Binding this US22 family protein from Tachysurus means covering an extended, largely helical surface where aromatic and aliphatic side chains lie among charged ones. A binder has to bury the greasy patches without stranding polar groups away from water. The structures and effects described here all come from computation, with no laboratory measurement behind them.

Target sequence: MSDQDQIMKDFLLPDLSKDGSETYIQKIRNVALKHSQSSIQLKKYSVKVGSLAVTAYKDEPKMKEEWEKFYLPDHMYMEVIGVVEKFSGHLPNDGLVLMVCEDGKVFAYNDNTLYHINNNLKELFVHGFKLPGIKSYYHGQSFEDMTAEDWDKIWKSKEVREKNLMEQQKFLESMKDSFLTNLDIIFEKKQEEPSSSGGRAKPIPVL

Starting binder, a 75-residue minibinder with three helices: SRLQRDINTLKKLIKILKEAKENKSEAIDFILKYLQRINEEVKKDSTLEEVKEIKEVFEEAFDVASETIEELMKQ

In silico complex, binder last:
């Protein structure tokens, strides 16, 4: 049995229907850690197996929280299983992050888009994946129907979070004059253009 | 367009910040994220109507976030 076949076999051993969501996700995490840094080939994609730690987001645990809370209509636990490195070539964080949801669905993330690519890991390993897959979600899509009450429930029963009020205040103060001045400059230039009403203007250089 | 979606998200976050009972600091974090994102996007491609809308939304965002931070610091 090849190393790749053993990795795939290990990922398929957890059974969602028997384990339940929490245990299933924990077992998937353990498989990703056991085979960390190993590669599997899914058609044209070479996937480096591992947790968040093998991705460009290794020092950004809040990214996983955002995938879980702010793309899908329901809040779902996710576990990273690997990454396709140098996926787009256009972004500083240029990987396609692969993850398994607590309901068994498989997702991929790149460039503020979360793609539902397969309905389970078996489909992923047998068929590979295509983008945009079954469905795409953008960051903040969950906010479209969110009330303030829904917002308060997202954070309920969560760990104590550090409040960085001084940093937030400092950042607001440093942004405000620069951003509003930039908008005034852009607005004035667009008023001078013959097609400014209803048309898009060309980019204005950043100073 | 991505710019219009981001503008709409910022408007929603401002409404959440005004109406939520808890977790206001978290809403401010997302407001800051979208202010930065929109500022970059508006430089690249925007209509006159979009720039006017963004200015109104930014002024409200700065006012509400500033007021909220001051209130939270007093607690």

Each round makes substitutions in the incumbent, the best binder so far, and is judged against it.

## Round 1: position 42

Valine 42 to alanine shortens a helix 2 side chain that rests on target Leu183. Under this substitution, predicted affinity hardly moves, and the incumbent stays. Ala42 only grazes target Leu183 and Ile186, suggesting that the valine contact contributes little.

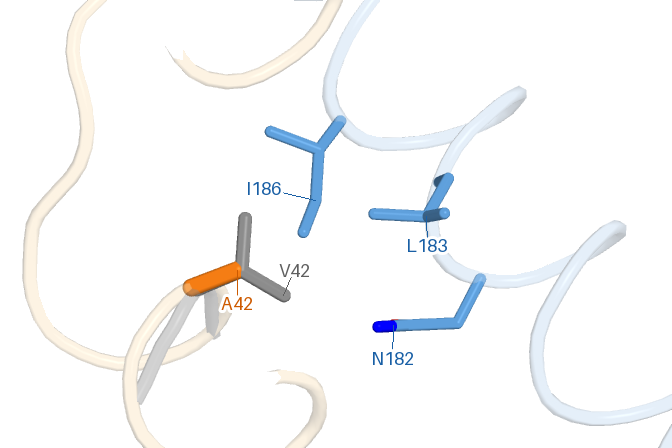
Valine 42 to alanine near target Leu183 and Ile186, with the old side chain gray, the new one orange and target residues blue. Throughout, dashed lines are the polar contacts of just the one model drawn; the text follows the consensus of the predictions, so the two can differ.

## Round 2: position 20

Alanine 20 to histidine enlarges a loop residue that just brushes target Ala148, Trp151 and Asp152. With this change, the complex is predicted to form less readily, so it is dropped. His20 meets Ala148 and hydrogen bonds to Asp152, but the backbones of binder Lys21 and Glu22 lose their bonds to that aspartate. The ring may displace a loop that was already well seated.

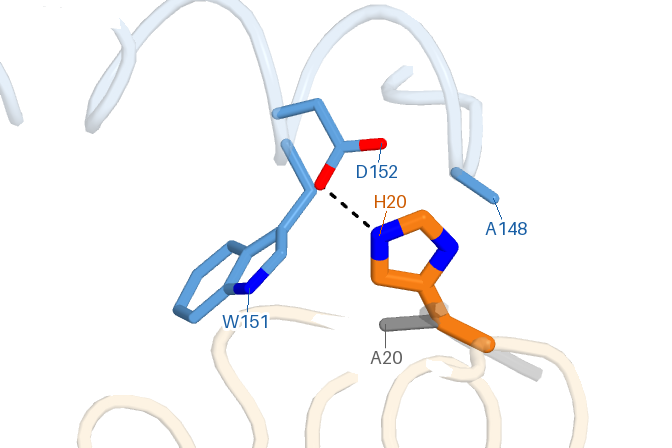
Alanine 20 to histidine beside target Ala148, Trp151 and Asp152.

## Round 3: position 20

What is modeled here is alanine 20 to threonine, at the same lightly touching loop position, and it appears to leave binding unaffected. Ala20 stays. Thr20 also hydrogen bonds to target Asp152, but binder Lys21 keeps its backbone bond while Glu22 loses its own. A smaller side chain probably disturbs the loop less.

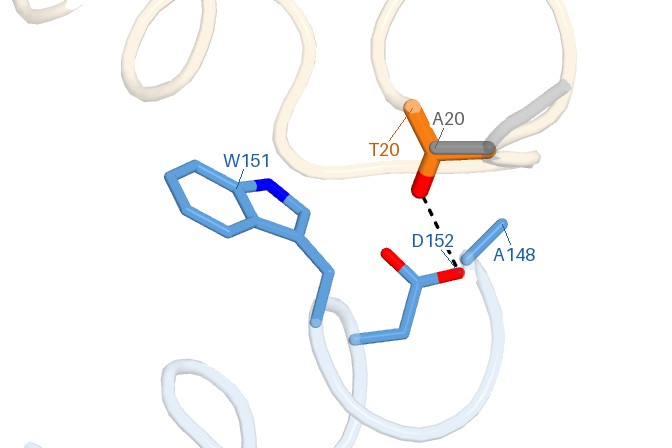
Alanine 20 to threonine beside target Ala148, Trp151 and Asp152.

## Round 4: positions 46, 62 and 69

Serine 46 to alanine changes a loop residue whose backbone bonds to target Lys190. In helix 3, phenylalanine 62 to leucine replaces a ring lying against target Leu172, Met175, Lys176, Phe179 and Leu180, while isoleucine 69 to tyrosine alters contact with target Gln168, Gln169 and Leu172. Under these substitutions, predicted affinity falls sharply, and none is kept.

Ala46 retains the backbone bond, Leu62 reaches only Leu172 and Lys176, and Tyr69 lies against target Leu165 and Gln169. Poorer hydrophobic packing along helix 3 is plausible, but no single substitution can be blamed.

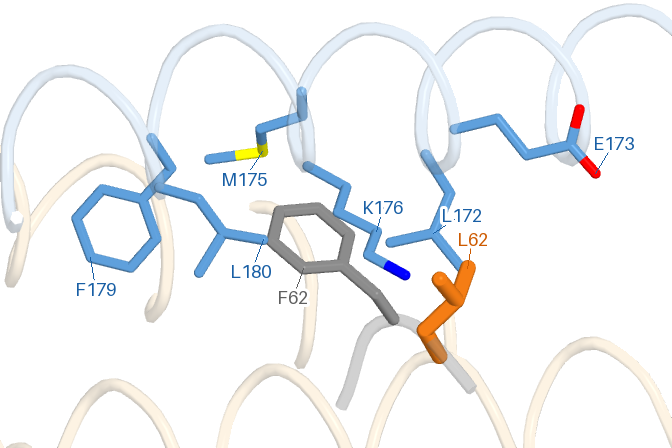
Phenylalanine 62 to leucine among target Leu172, Met175, Lys176, Phe179 and Leu180.

## Round 5: position 12

Lysine 12 to serine trims a helix 1 residue that touches target Phe143 and Met146 and hydrogen bonds to the latter's backbone. The complex is expected to form about as readily, and the incumbent stands. Ser12 keeps only the Phe143 contact, which binder Ile16 now shares, so the lysine's reach seems dispensable.

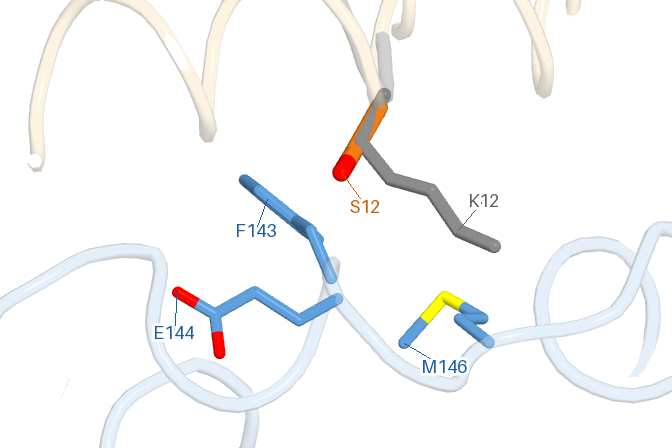
Lysine 12 to serine near target Phe143 and Met146.

## Round 6: position 34

Tyrosine 34 to phenylalanine removes the hydroxyl from a helix 2 residue that leans on target His139 and hydrogen bonds to its side chain and backbone. In the model this appears to enhance binding, and the variant becomes the incumbent. Phe34 still lies against His139, while binder Arg37 gains a hydrogen bond to it. The ring may supply the useful packing, with arginine serving the histidine without the cost of burying a hydroxyl.

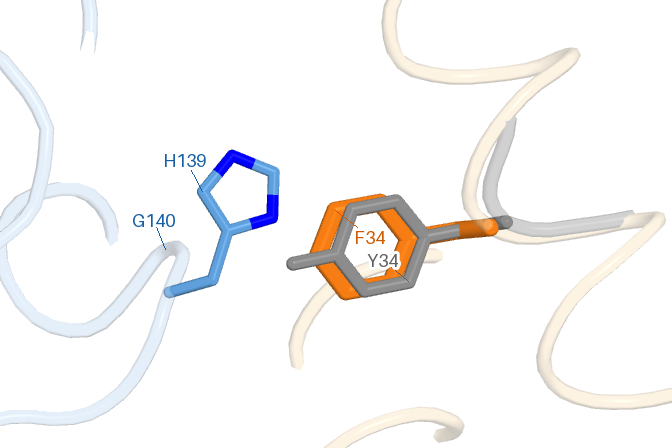
Tyrosine 34 to phenylalanine beside target His139 and Gly140.

## Round 7: position 70

Glutamate 70 to tyrosine changes a helix 3 residue that scarcely reaches target Gln169. Predicted affinity stays about level, and Glu70 remains. Tyr70 finds no lasting partner, so the ring probably has no target surface to cover.

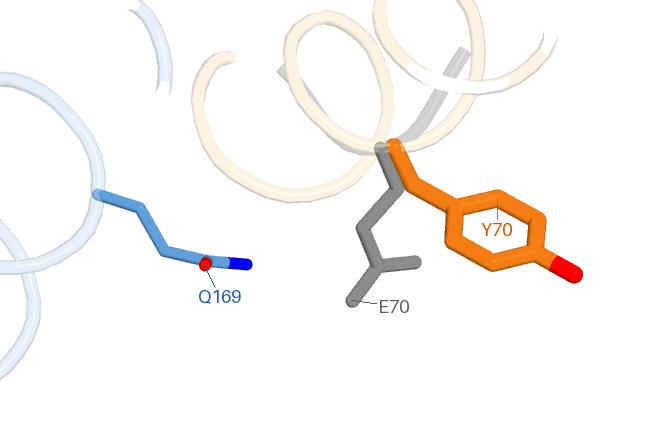
Glutamate 70 to tyrosine near target Gln169.

## Round 8: positions 2, 27 and 37

Arginine 2 to valine replaces the helix 1 salt-bridge partner of target Asp111. In helix 2, alanine 27 to leucine enlarges a residue against target Trp151, and arginine 37 to lysine changes a hydrogen-bond donor to target Asn112 and His139. If the binder undergoes all three, its complex is predicted to form about as readily, and the incumbent holds.

Val2 loses steady contact, Leu27 stays on Trp151, and Lys37 bonds to His139 but not Asn112. The salt bridge looks expendable, though opposing effects could cancel.

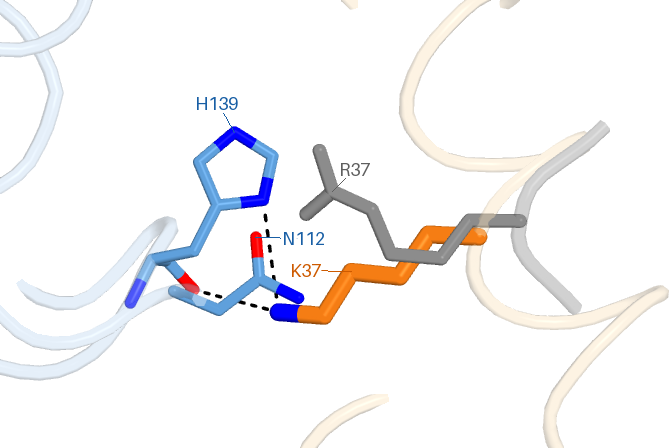
Arginine 37 to lysine beside target Asn112 and His139.

## Round 9: positions 12, 20 and 51

Lysine 12 to arginine alters contact with target Phe143 and the Met146 backbone. Alanine 20 to methionine lengthens the loop residue skimming target Ala148, Trp151 and Asp152, and valine 51 to leucine enlarges a helix 3 residue against target Phe187 and Lys190. Modeled together, they appear to impair binding severely and are discarded.

Arg12 shifts to target Glu144, Met20 settles on Ala148 and Trp151, and Leu51 adds target Ile186. Binder Asn23 loses its hold on Trp151. Bulk at position 20 may again unsettle the loop, but that effect is not isolated.

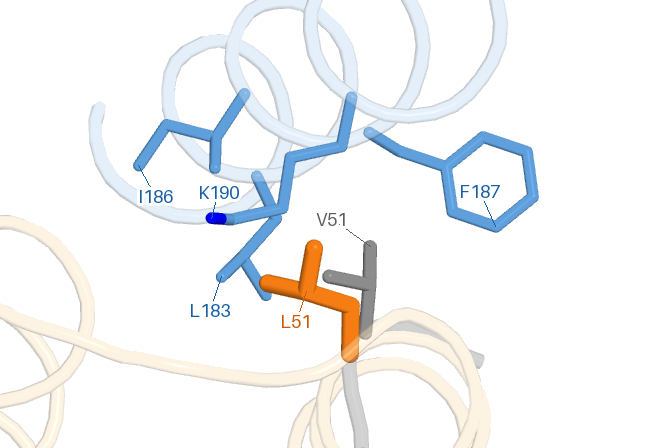
Valine 51 to leucine among target Leu183, Ile186, Phe187 and Lys190.

## Round 10: position 63

Aspartate 63 to histidine replaces the helix 3 salt-bridge partner of target Lys176. Under this substitution, computed affinity is essentially unchanged, and Asp63 stays. His63 makes no steady contact. The lost ion pair may be worth little because water competes for both charges.

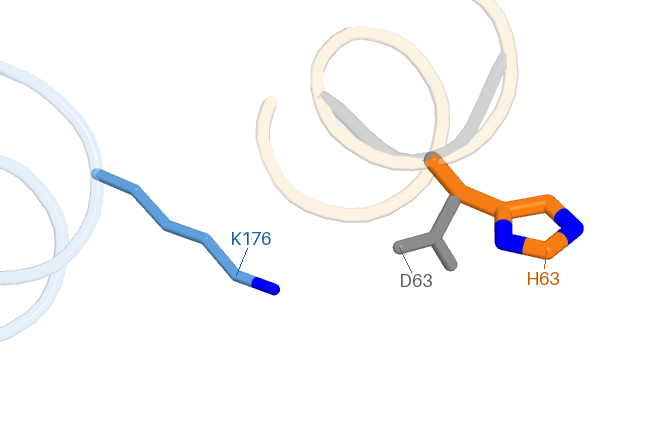
Aspartate 63 to histidine near target Lys176.

## Round 11: position 26

Glutamate 26 to proline changes a residue near the start of helix 2 that lies against target Trp155 and Arg161. The complex is predicted to form far less readily, so Glu26 is retained. Pro26 keeps Trp155 but loses Arg161, and binder Asn23 no longer packs against target Trp151. Losing a negative charge near basic residues could matter, as could proline's rigid backbone beside the loop.

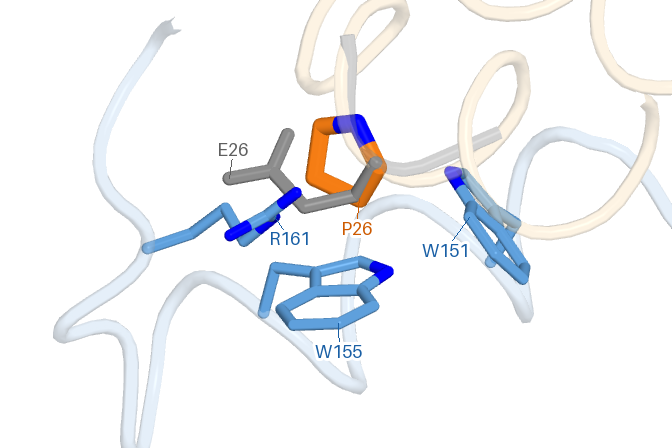
Glutamate 26 to proline near target Trp151, Trp155 and Arg161.

## Round 12: positions 25, 35 and 37

Three substitutions fall in helix 2: serine 25 to aspartate, leucine 35 to glutamine and arginine 37 to asparagine. The serine hydrogen bonds to target Gln168, the leucine touches target Met175, and the arginine bonds to target Asn112 and His139. This combination appears to impair modeled binding greatly and is set aside.

Asp25 keeps only its backbone bond to Gln168 and gains a salt bridge to target Lys163. Gln35 sits against Met175 and target Phe179, while Asn37 loses steady contact. A polar amide in a greasy patch and an abandoned His139 are both plausible costs.

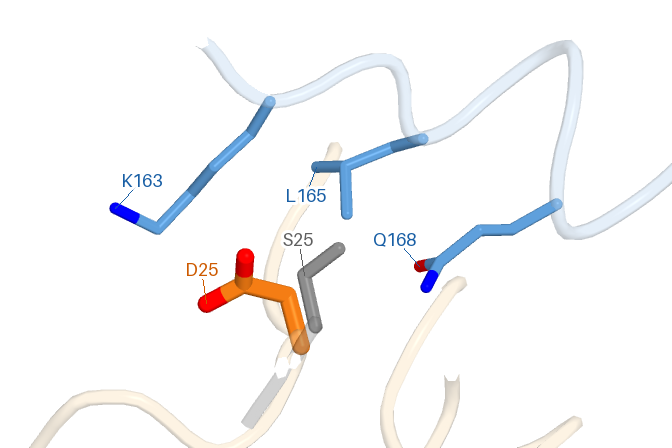
Serine 25 to aspartate near target Lys163, Leu165 and Gln168.

## Round 13: positions 23, 32 and 55

Asparagine 23 to leucine changes a loop residue touching target Trp151 and Trp155. Leucine 32 to phenylalanine enlarges a helix 2 residue against target Gln168, Phe171, Leu172 and Met175. Lysine 55 to proline replaces the helix 3 salt-bridge partner of target Asp184. Under these substitutions, predicted affinity barely shifts, and the incumbent remains.

Leu23 loses steady contact, Phe32 keeps the leucine's partners, and Pro55 touches target Leu183. The contacts do not explain why a proline within a helix is tolerated. They also caution against blaming earlier setbacks on binder Asn23 alone.

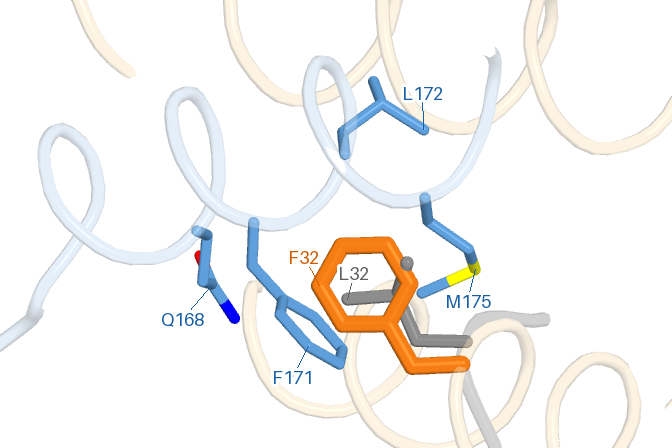
Leucine 32 to phenylalanine among target Gln168, Phe171, Leu172 and Met175.

## Round 14: positions 16, 55 and 62

Isoleucine 16 to valine shortens a helix 1 residue against target Met146 and Trp151. Lysine 55 to histidine alters the pairing with target Asp184, and phenylalanine 62 to isoleucine removes the ring from the target patch spanning Leu172 to Leu180. With all three, the complex is expected to form less readily, and they are not adopted.

Val16 loses Met146, His55 hydrogen bonds to Asp184 and touches target Leu183, and Ile62 misses target Met175 and Phe179. Smaller hydrophobic side chains may fill the interface less well, though their effects cannot be separated.

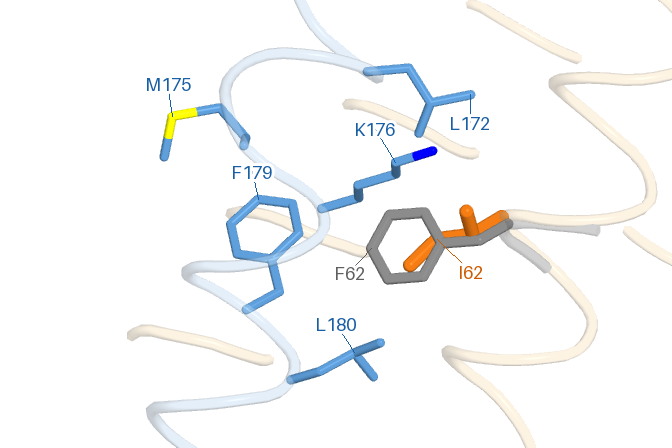
Phenylalanine 62 to isoleucine among target Leu172, Met175, Lys176, Phe179 and Leu180.

## Round 15: positions 21, 39 and 62

Lysine 21 to tyrosine changes a loop residue whose backbone bonds to target Asp152. Asparagine 39 to serine shortens a helix 2 residue against target Phe179, and phenylalanine 62 to tyrosine adds a hydroxyl to the ring on the same Leu172 to Leu180 patch. Modeled as a set, they appear to enhance binding, and all are carried forward.

Tyr21 keeps the backbone bond and also packs against Asp152, Ser39 stays on Phe179, and binder Ala20 closes in on target Ala148 and Trp151. A snugger loop may help, but no substitution earns individual credit. Tyr62 touches only target Leu172 and Lys176, just as Leu62 did, so contacts there do not explain the differing outcomes.

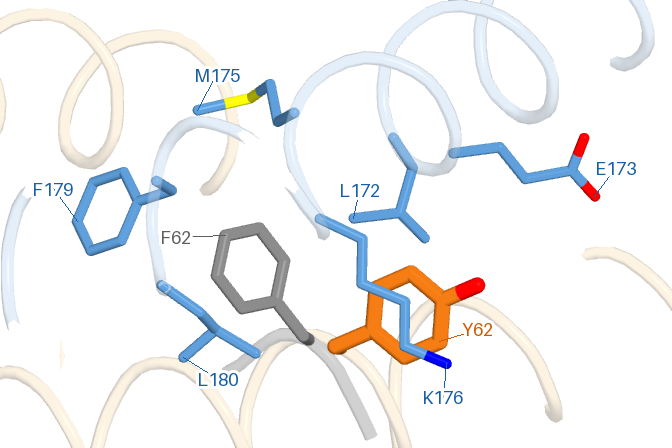
Phenylalanine 62 to tyrosine near target Leu172, Met175, Lys176, Phe179 and Leu180.

## What the predictions favor

The best design overall carries Tyr21, Phe34, Ser39 and Tyr62. It is predicted to bind far better than the starting binder, with a confidently modeled interface.

Final sequence: SRLQRDINTLKKLIKILKEAYENKSEAIDFILKFLQRISEEVKKDSTLEEVKEIKEVFEEAYDVASETIEELMKQ

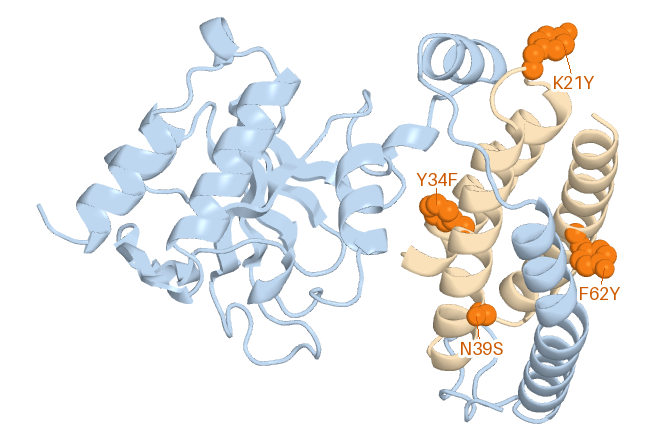
The final complex, with the target pale blue, the binder pale orange and side chains differing from the start as orange spheres.

The predictions favor nonpolar coverage of two target regions. Binder Leu13, Ile16, Phe30 and Phe34 cover the area around target His139, Phe143 and Trp151. Binder Leu32, Leu35, Val51, Ile54, Phe58 and Tyr62 follow the target helix from Phe171 to Phe187. Several of these positions were never varied, so their importance is inferred from structure.

The clearest single preferences are phenylalanine over tyrosine at binder position 34, a small residue at 20, and glutamate over proline at 26, which ends up paired with target Lys69 and Lys163. Combined substitutions tentatively favor an aromatic ring at 62, a hydrophobic residue at 35, and a long hydrogen-bond donor at 37 to reach target His139. The binder's loop backbone at 21 and 22 is best kept within bonding distance of target Asp152.

The salt bridges from binder positions 2, 55 and 63 appear negotiable, and a ring at 70 brings no predicted gain. The changes to avoid are crowding position 20, placing proline at 26 and, less certainly, shrinking or making polar the side chains in the central hydrophobic contacts.